Biochemist: The target is ParG from Nostocales, possibly just one domain of it. Where does our 82-residue minibinder sit?

Target: MEEKKKPGRPSTNKDDPVYVRARVPRELHKSFKLACTEDDLVMEDVVRDLIKDWLTRRGKKNSA

Starting binder: QKKKSLTDILEEVTDALAEAARLIQQLLGDDDSDDDITILLNLVMAVFSALDNAKSDKEAIKDLKTIKKDTKDFIKKLKKKM

Structure prediction before any mutation:
Amino acid sequence: MEEKKKPGRPSTNKDDPVYVRARVPRELHKSFKLACTEDDLVMEDVVRDLIKDWLTRRGKKNSA
Amino acid sequence: QKKKSLTDILEEVTDALAEAARLIQQLLGDDDSDDDITILLNLVMAVFSALDNAKSDKEAIKDLKTIKKDTKDFIKKLKKKM
């Protein structure tokens, strides 16, 4: 009957940064979170749009 | 020597990132959700860096394959929380 709080934080295997060399800009994190929580956007779609928009702005500056 | 195009691997990585995002949205409200969002966005930024730094499609493809693997590992961690 008691609903436990979330399982609590495991205190193991988390000493070294694993994925971190770049910092996420604070504004990007905030905008992403707001879009998903206030605007009811589907987070999956927001990620796809972020990548697509970035690619569009780059154009295709490939030189083969 | 064009085995897999940059577009092909980019689509694969985008799909993996989108799956990770879907899982994070199911976990919103947990204390860890801000950390998970940070990790997701770091992976997205890694994609942008790989494309910006690459001198050729082959170089970008190599980096994107690594990001794909890292994203798949992240998805496994997210699934363990569920």

Structural biologist: Against ParG's helices and adjoining loops, on a hydrophobic surface with charged residues alongside. Every structure and binding outcome here is computed, not measured. Each variant mutates the template, meaning the best binder so far.

Biochemist: Does Phe48 to Asp, with Asp70 to Ala, strengthen or weaken the complex?

Structural biologist: It is predicted to weaken it. Phe48, on the binder's second helix, rests against ParG's Ile51 and Trp54, while binder Asp70 has no steady partner. The variant cannot be placed reliably, plausibly because a carboxylate suits that greasy patch poorly.

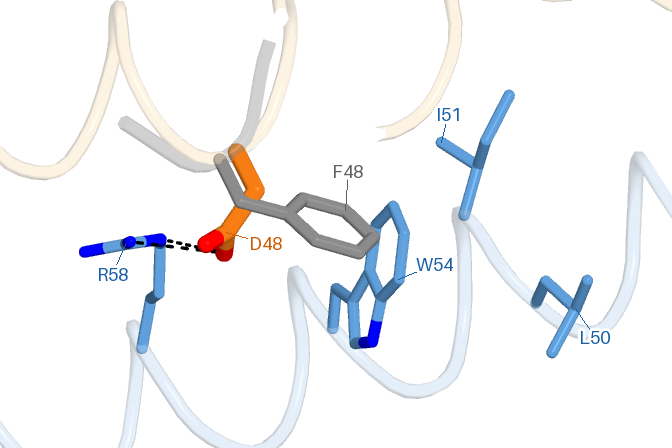
Phe48 to Asp near ParG's Ile51 and Trp54, with the old side chain gray, the new orange and target residues blue. Here and below, any dashes link polar atoms that lie close in one sampled model; the text goes by what most predictions agree on, which may be fewer bonds.

Biochemist: What is the expected outcome of Ile24 to Thr with Thr66 to Ala?

Structural biologist: Probably unchanged binding. Threonine only grazes ParG's Met43, where isoleucine packs, and binder position 66 has no steady contact either way. Other contacts come and go, perhaps balancing out.

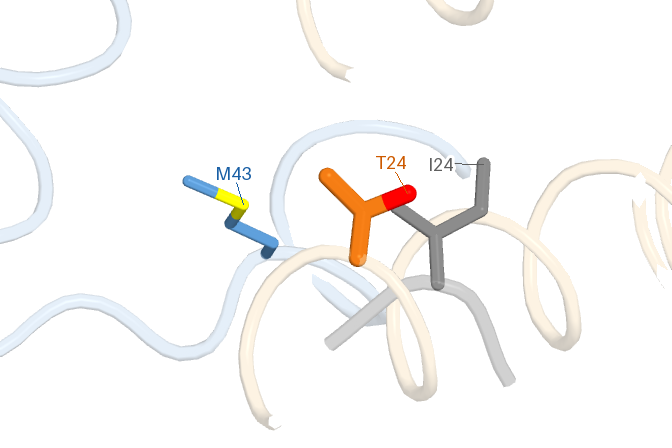
Ile24 to Thr beside ParG's Met43.

Biochemist: Estimate whether Asp15 to Glu, Ala18 to Leu, Asp34 to Glu and Leu41 to Lys improve, impair or maintain binding.

Structural biologist: They likely impair it severely, with no dependable pose predicted. Binder Leu41 nestles among ParG's Val24, Leu28, His29 and Phe32, where burying a charge could be costly. But both aspartates form salt bridges in the template, so blame may be shared.

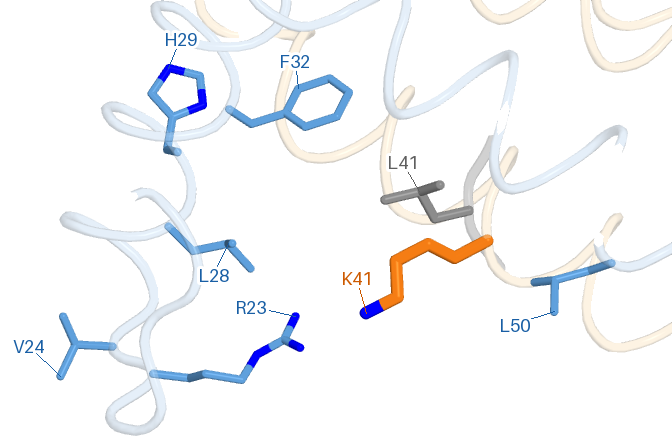
Leu41 to Lys among ParG's Val24, Leu28, His29 and Phe32.

Biochemist: Do Ala18 to Trp, Ala21 to Val, Asp31 to Glu and Leu41 to Gln strengthen or weaken the complex?

Structural biologist: They weaken it greatly in the prediction, leaving its arrangement uncertain. On the binder's first helix, Ala18 faces ParG's Glu44 and Arg48, and Ala21 faces its Met43 and Val47. Larger residues may crowd there, while glutamine brings polarity into the leucine's pocket.

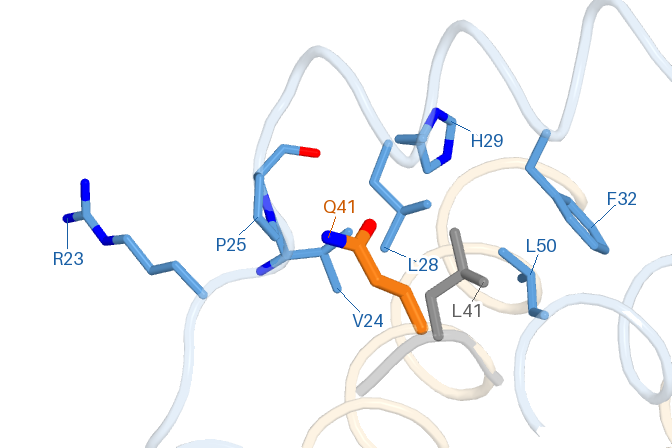
Leu41 to Gln, overlaid on the template's pose, near ParG's Val24, Leu28 and Phe32.

Biochemist: What should we expect from Ala18 to Gln with Leu40 to Met?

Structural biologist: Much poorer predicted binding, without a settled pose. Binder Leu40 lies against ParG's Phe32 and Val47. Flexible methionine may fit less snugly, or glutamine may overfill the alanine's space.

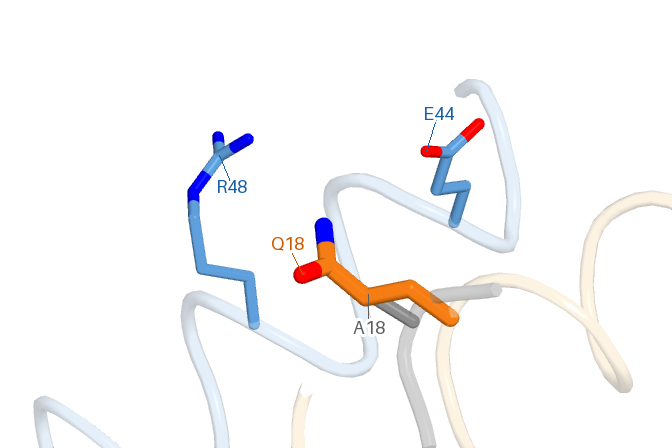
Ala18 to Gln beside ParG's Glu44 and Arg48.

Biochemist: Your estimate for Leu17 to Lys, Ala21 to Ile, Ile37 to Leu and Asp73 to Glu?

Structural biologist: They likely impair binding badly, and the modelled placement is unreliable. Binder Leu17 brushes ParG's Val47 and Ile51, and binder Ile37 meets the target's His29 and Phe32. Added charge, altered branching or crowding at the alanine could each contribute.

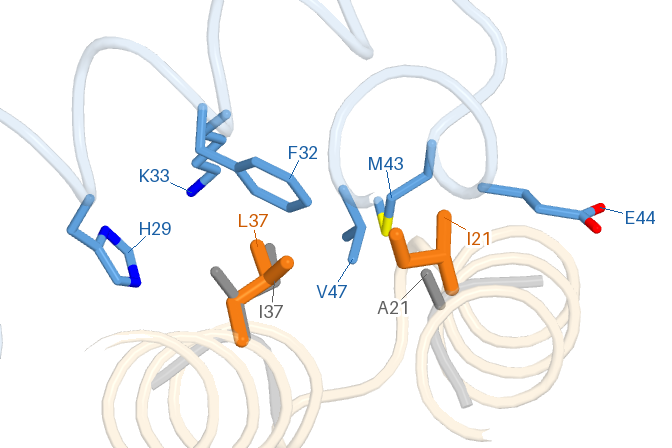
Ile37 to Leu and Ala21 to Ile, overlaid on the template's pose, near ParG's His29, Phe32, Met43 and Val47.

Biochemist: Does Leu28 to Met, with Ile39 to Glu, strengthen or weaken the complex?

Structural biologist: Neither, by prediction. In a binder loop, methionine keeps leucine's contact with ParG's Met43 and also reaches its Lys33. Neither residue at binder position 39 finds a steady partner.

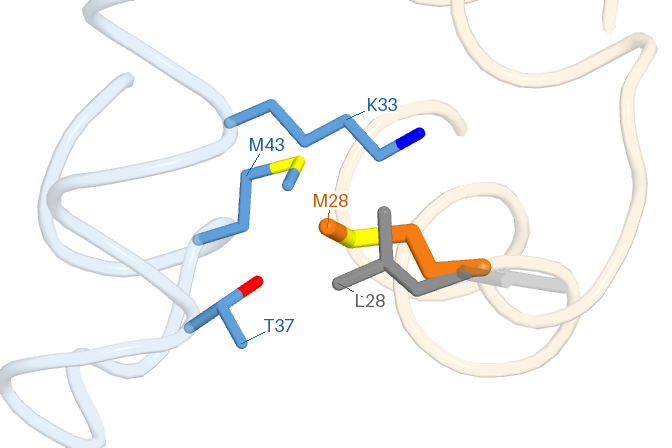
Leu28 to Met near ParG's Lys33, Thr37 and Met43, with the old binder overlaid on the new pose.

Biochemist: What is expected from Gln25 to Met, Asp35 to Glu, Leu41 to Phe and Lys77 to Leu?

Structural biologist: Sharply diminished binding, with no trustworthy computed pose. Binder Gln25 hydrogen-bonds to the backbone of ParG's Leu41 and Met43, a role methionine's side chain cannot fill. Phenylalanine may also be too bulky to replace the binder's own Leu41.

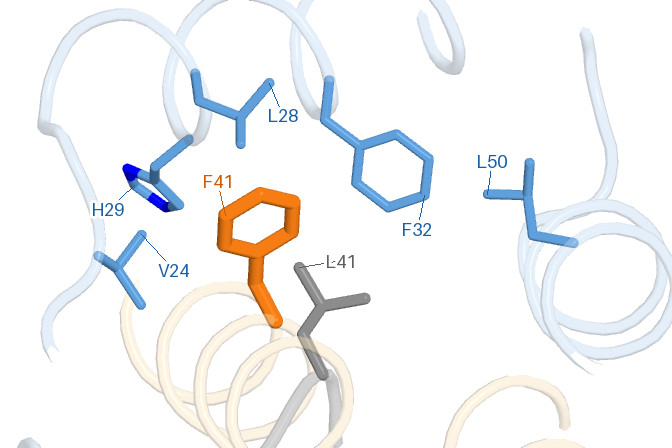
Leu41 to Phe among ParG's Val24, Leu28, His29 and Phe32.

Biochemist: Would Leu10 to Gly improve, impair or maintain binding?

Structural biologist: Likely impair it; the predicted docking becomes uncertain. Leucine leans on ParG's Leu55. Glycine removes that side chain and may also loosen the binder's first helix.

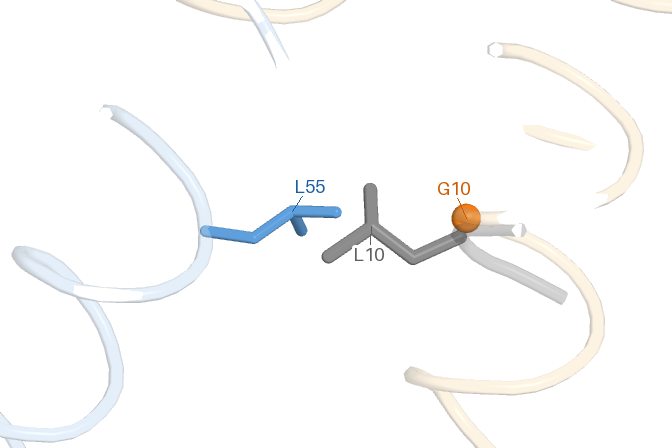
Leu10 to Gly beside ParG's Leu55.

Biochemist: Do Ile37 to Glu, Met45 to Ala, Phe48 to Leu and Asp70 to Ala strengthen or weaken the complex?

Structural biologist: They are predicted to weaken it, and no clear pose emerges. The template's Ile37, Met45 and Phe48 cover ParG's Phe32, Pro25 and Trp54, respectively, so lost hydrophobic packing is a reasonable guess.

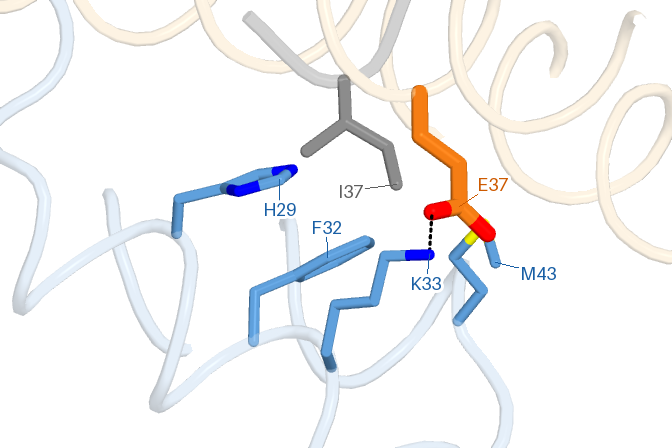
Ile37 to Glu near ParG's His29, Phe32 and Lys33.

Biochemist: What is the expected outcome of Asp34 to Glu with Asn42 to Ile?

Structural biologist: Probably diminished binding, with the modelled pose in doubt. Binder Asp34 touches ParG's His29 and forms a salt bridge with its Lys33, a geometry that longer glutamate might upset. Binder Asn42 only skims the target's Arg23 and Val24, but its replacement could matter too.

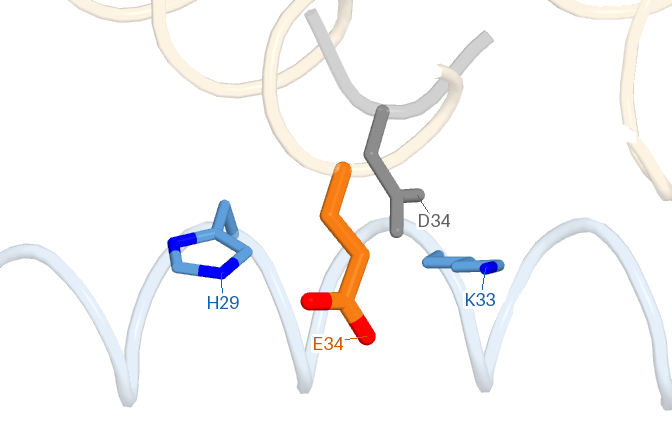
Asp34 to Glu beside ParG's His29 and Lys33.

Biochemist: Estimate the effect of Asp63 to Ala.

Structural biologist: It is expected to maintain binding. Neither side chain, on the binder's third helix, steadily touches ParG. The starting design remains the template.

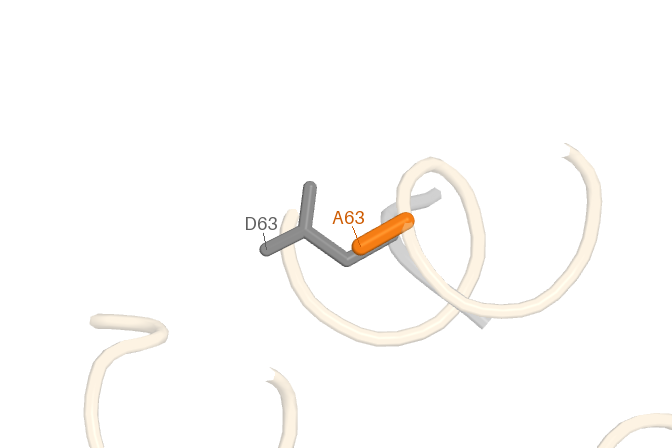
Asp63 to Ala, with no target residue close enough to draw.

Biochemist: Do Thr7 to Glu, Ile39 to Glu, Asn42 to Ser and Asp63 to Ala strengthen or weaken the complex?

Structural biologist: They strengthen it in the prediction, and all four enter the template. Binder Glu39 gains a salt bridge to ParG's Arg21, which binder Ser42 also brushes, and binder Thr66 now meets the target's Tyr19. Binder positions 7 and 63 still lack steady contacts. Engaging this target loop may explain the gain, but the same glutamate forms no bridge in the earlier variant, so no single mutation earns the credit.

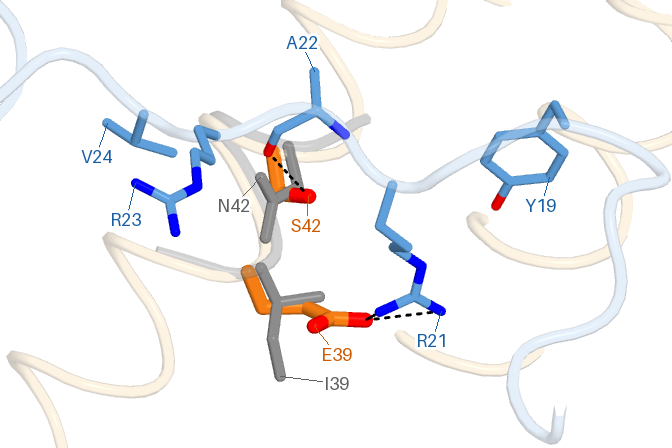
Asn42 to Ser and Ile39 to Glu near ParG's Tyr19, Arg21, Ala22 and Val24.

Biochemist: What should we expect from Leu28 to Met alone?

Structural biologist: Essentially unchanged predicted binding. Leucine's packing against ParG's Met43 gives way to glancing contacts with its Thr37 and Met43, suggesting some tolerance here. Leucine stays.

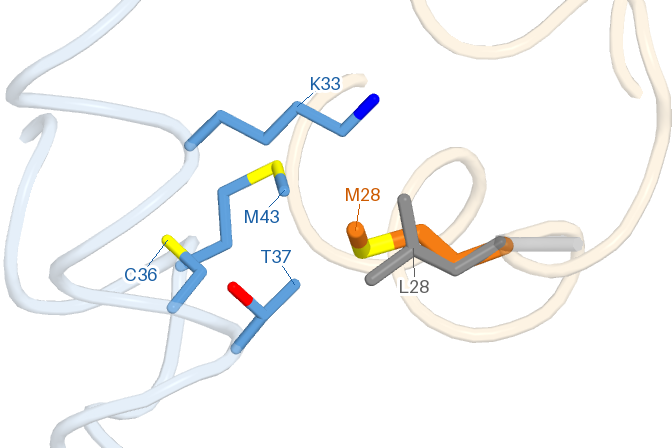
Leu28 to Met near ParG's Thr37 and Met43.

Biochemist: Would Thr66 to Ala alone improve, impair or maintain binding?

Structural biologist: It is predicted to improve it, and joins the template. Both residues sit against ParG's Val18 and Tyr19, but binder Leu43, Met45 and Lys62 gain packing with the target's Arg21, Val24 and Val18, respectively. Smaller alanine may let the surfaces settle together. In the earlier, neutral variant carrying it, this position has no steady contact.

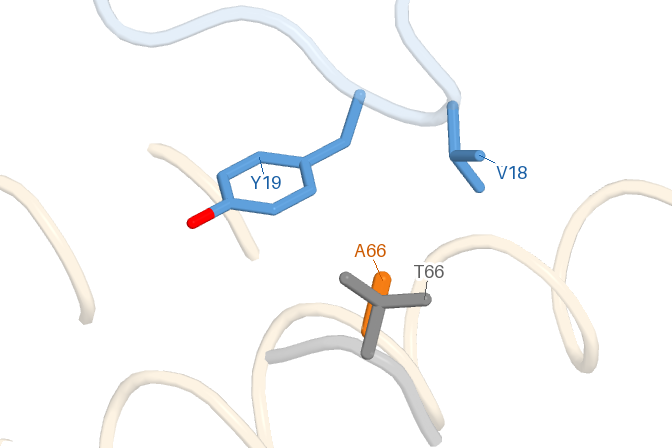
Thr66 to Ala beside ParG's Val18 and Tyr19.

Biochemist: Does Ile24 to Phe, with Asp70 to Val, strengthen or weaken the complex?

Structural biologist: It greatly weakens the modelled complex, leaving no convincing pose. Binder Asp70 now has a hydrogen bond to ParG's Tyr19 and a salt bridge to its Arg21, and valine's side chain can make neither. Phenylalanine might also crowd the target's Met43.

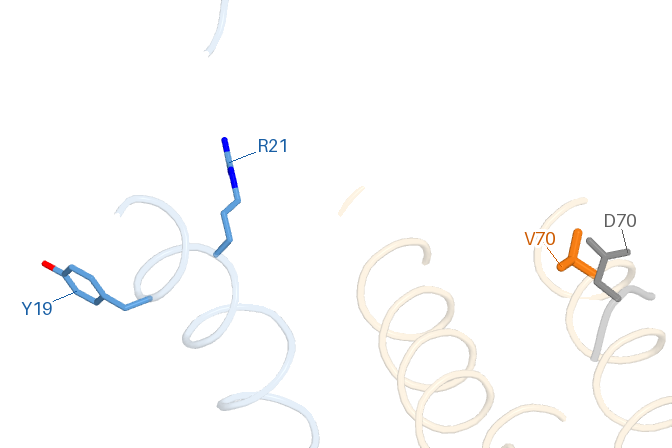
Asp70 to Val beside ParG's Tyr19 and Arg21.

Biochemist: What is expected from Thr14 to Ile with Asp36 to Phe?

Structural biologist: Improved predicted binding, so both are kept. Isoleucine, like threonine, contacts ParG's Ile51, and binder Val44 now joins it. A fully nonpolar neighbour may suit that spot better. Binder position 36 has no steady contact before or after, though its contribution cannot be excluded.

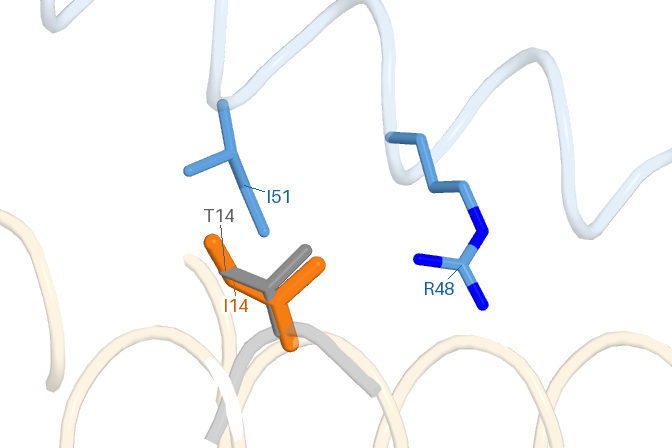
Thr14 to Ile near ParG's Arg48 and Ile51.

Biochemist: Which design is best overall?

Structural biologist: That one, predicted to bind far better than the start. It carries Thr7 to Glu, Thr14 to Ile, Asp36 to Phe, Ile39 to Glu, Asn42 to Ser, Asp63 to Ala and Thr66 to Ala.

Final binder: QKKKSLEDILEEVIDALAEAARLIQQLLGDDDSDDFITELLSLVMAVFSALDNAKSDKEAIKALKAIKKDTKDFIKKLKKKM

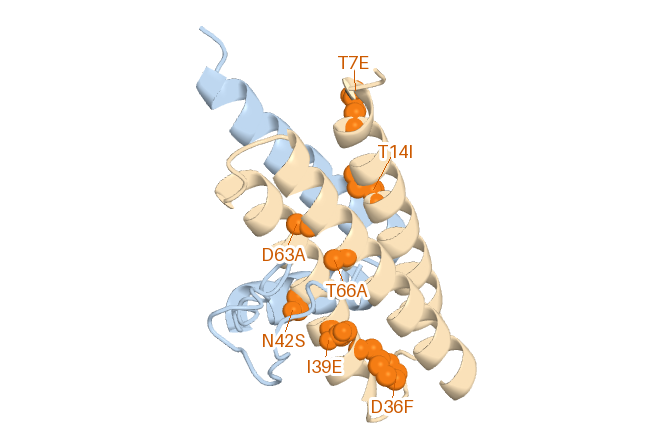
The final complex, with ParG pale blue, the binder pale orange and side chains that differ from the start as orange spheres.

Biochemist: So what does ParG want from a binder?

Structural biologist: The predictions favor a hydrophobic face against its helices, built from binder Leu10, Ile14, Ile37, Leu40, Leu41 and Phe48, with small alanines at 18 and 21. Around it, binder Gln25 bonds to the target backbone, and Asp15, Asp34 and Asp52 pair with ParG's Arg48, Lys33 and Arg58. Facing the target loop from Val18 to Arg21, they favor small binder residues at 42 and 66 and acidic ones at 39 and 70.

They disfavor glycine at binder position 10 and, judging only from combined mutations, bulk at 18 or 21, charged, polar or aromatic replacements for Leu41, acids at 37 or 48, and losing Asp70 once it engages the loop.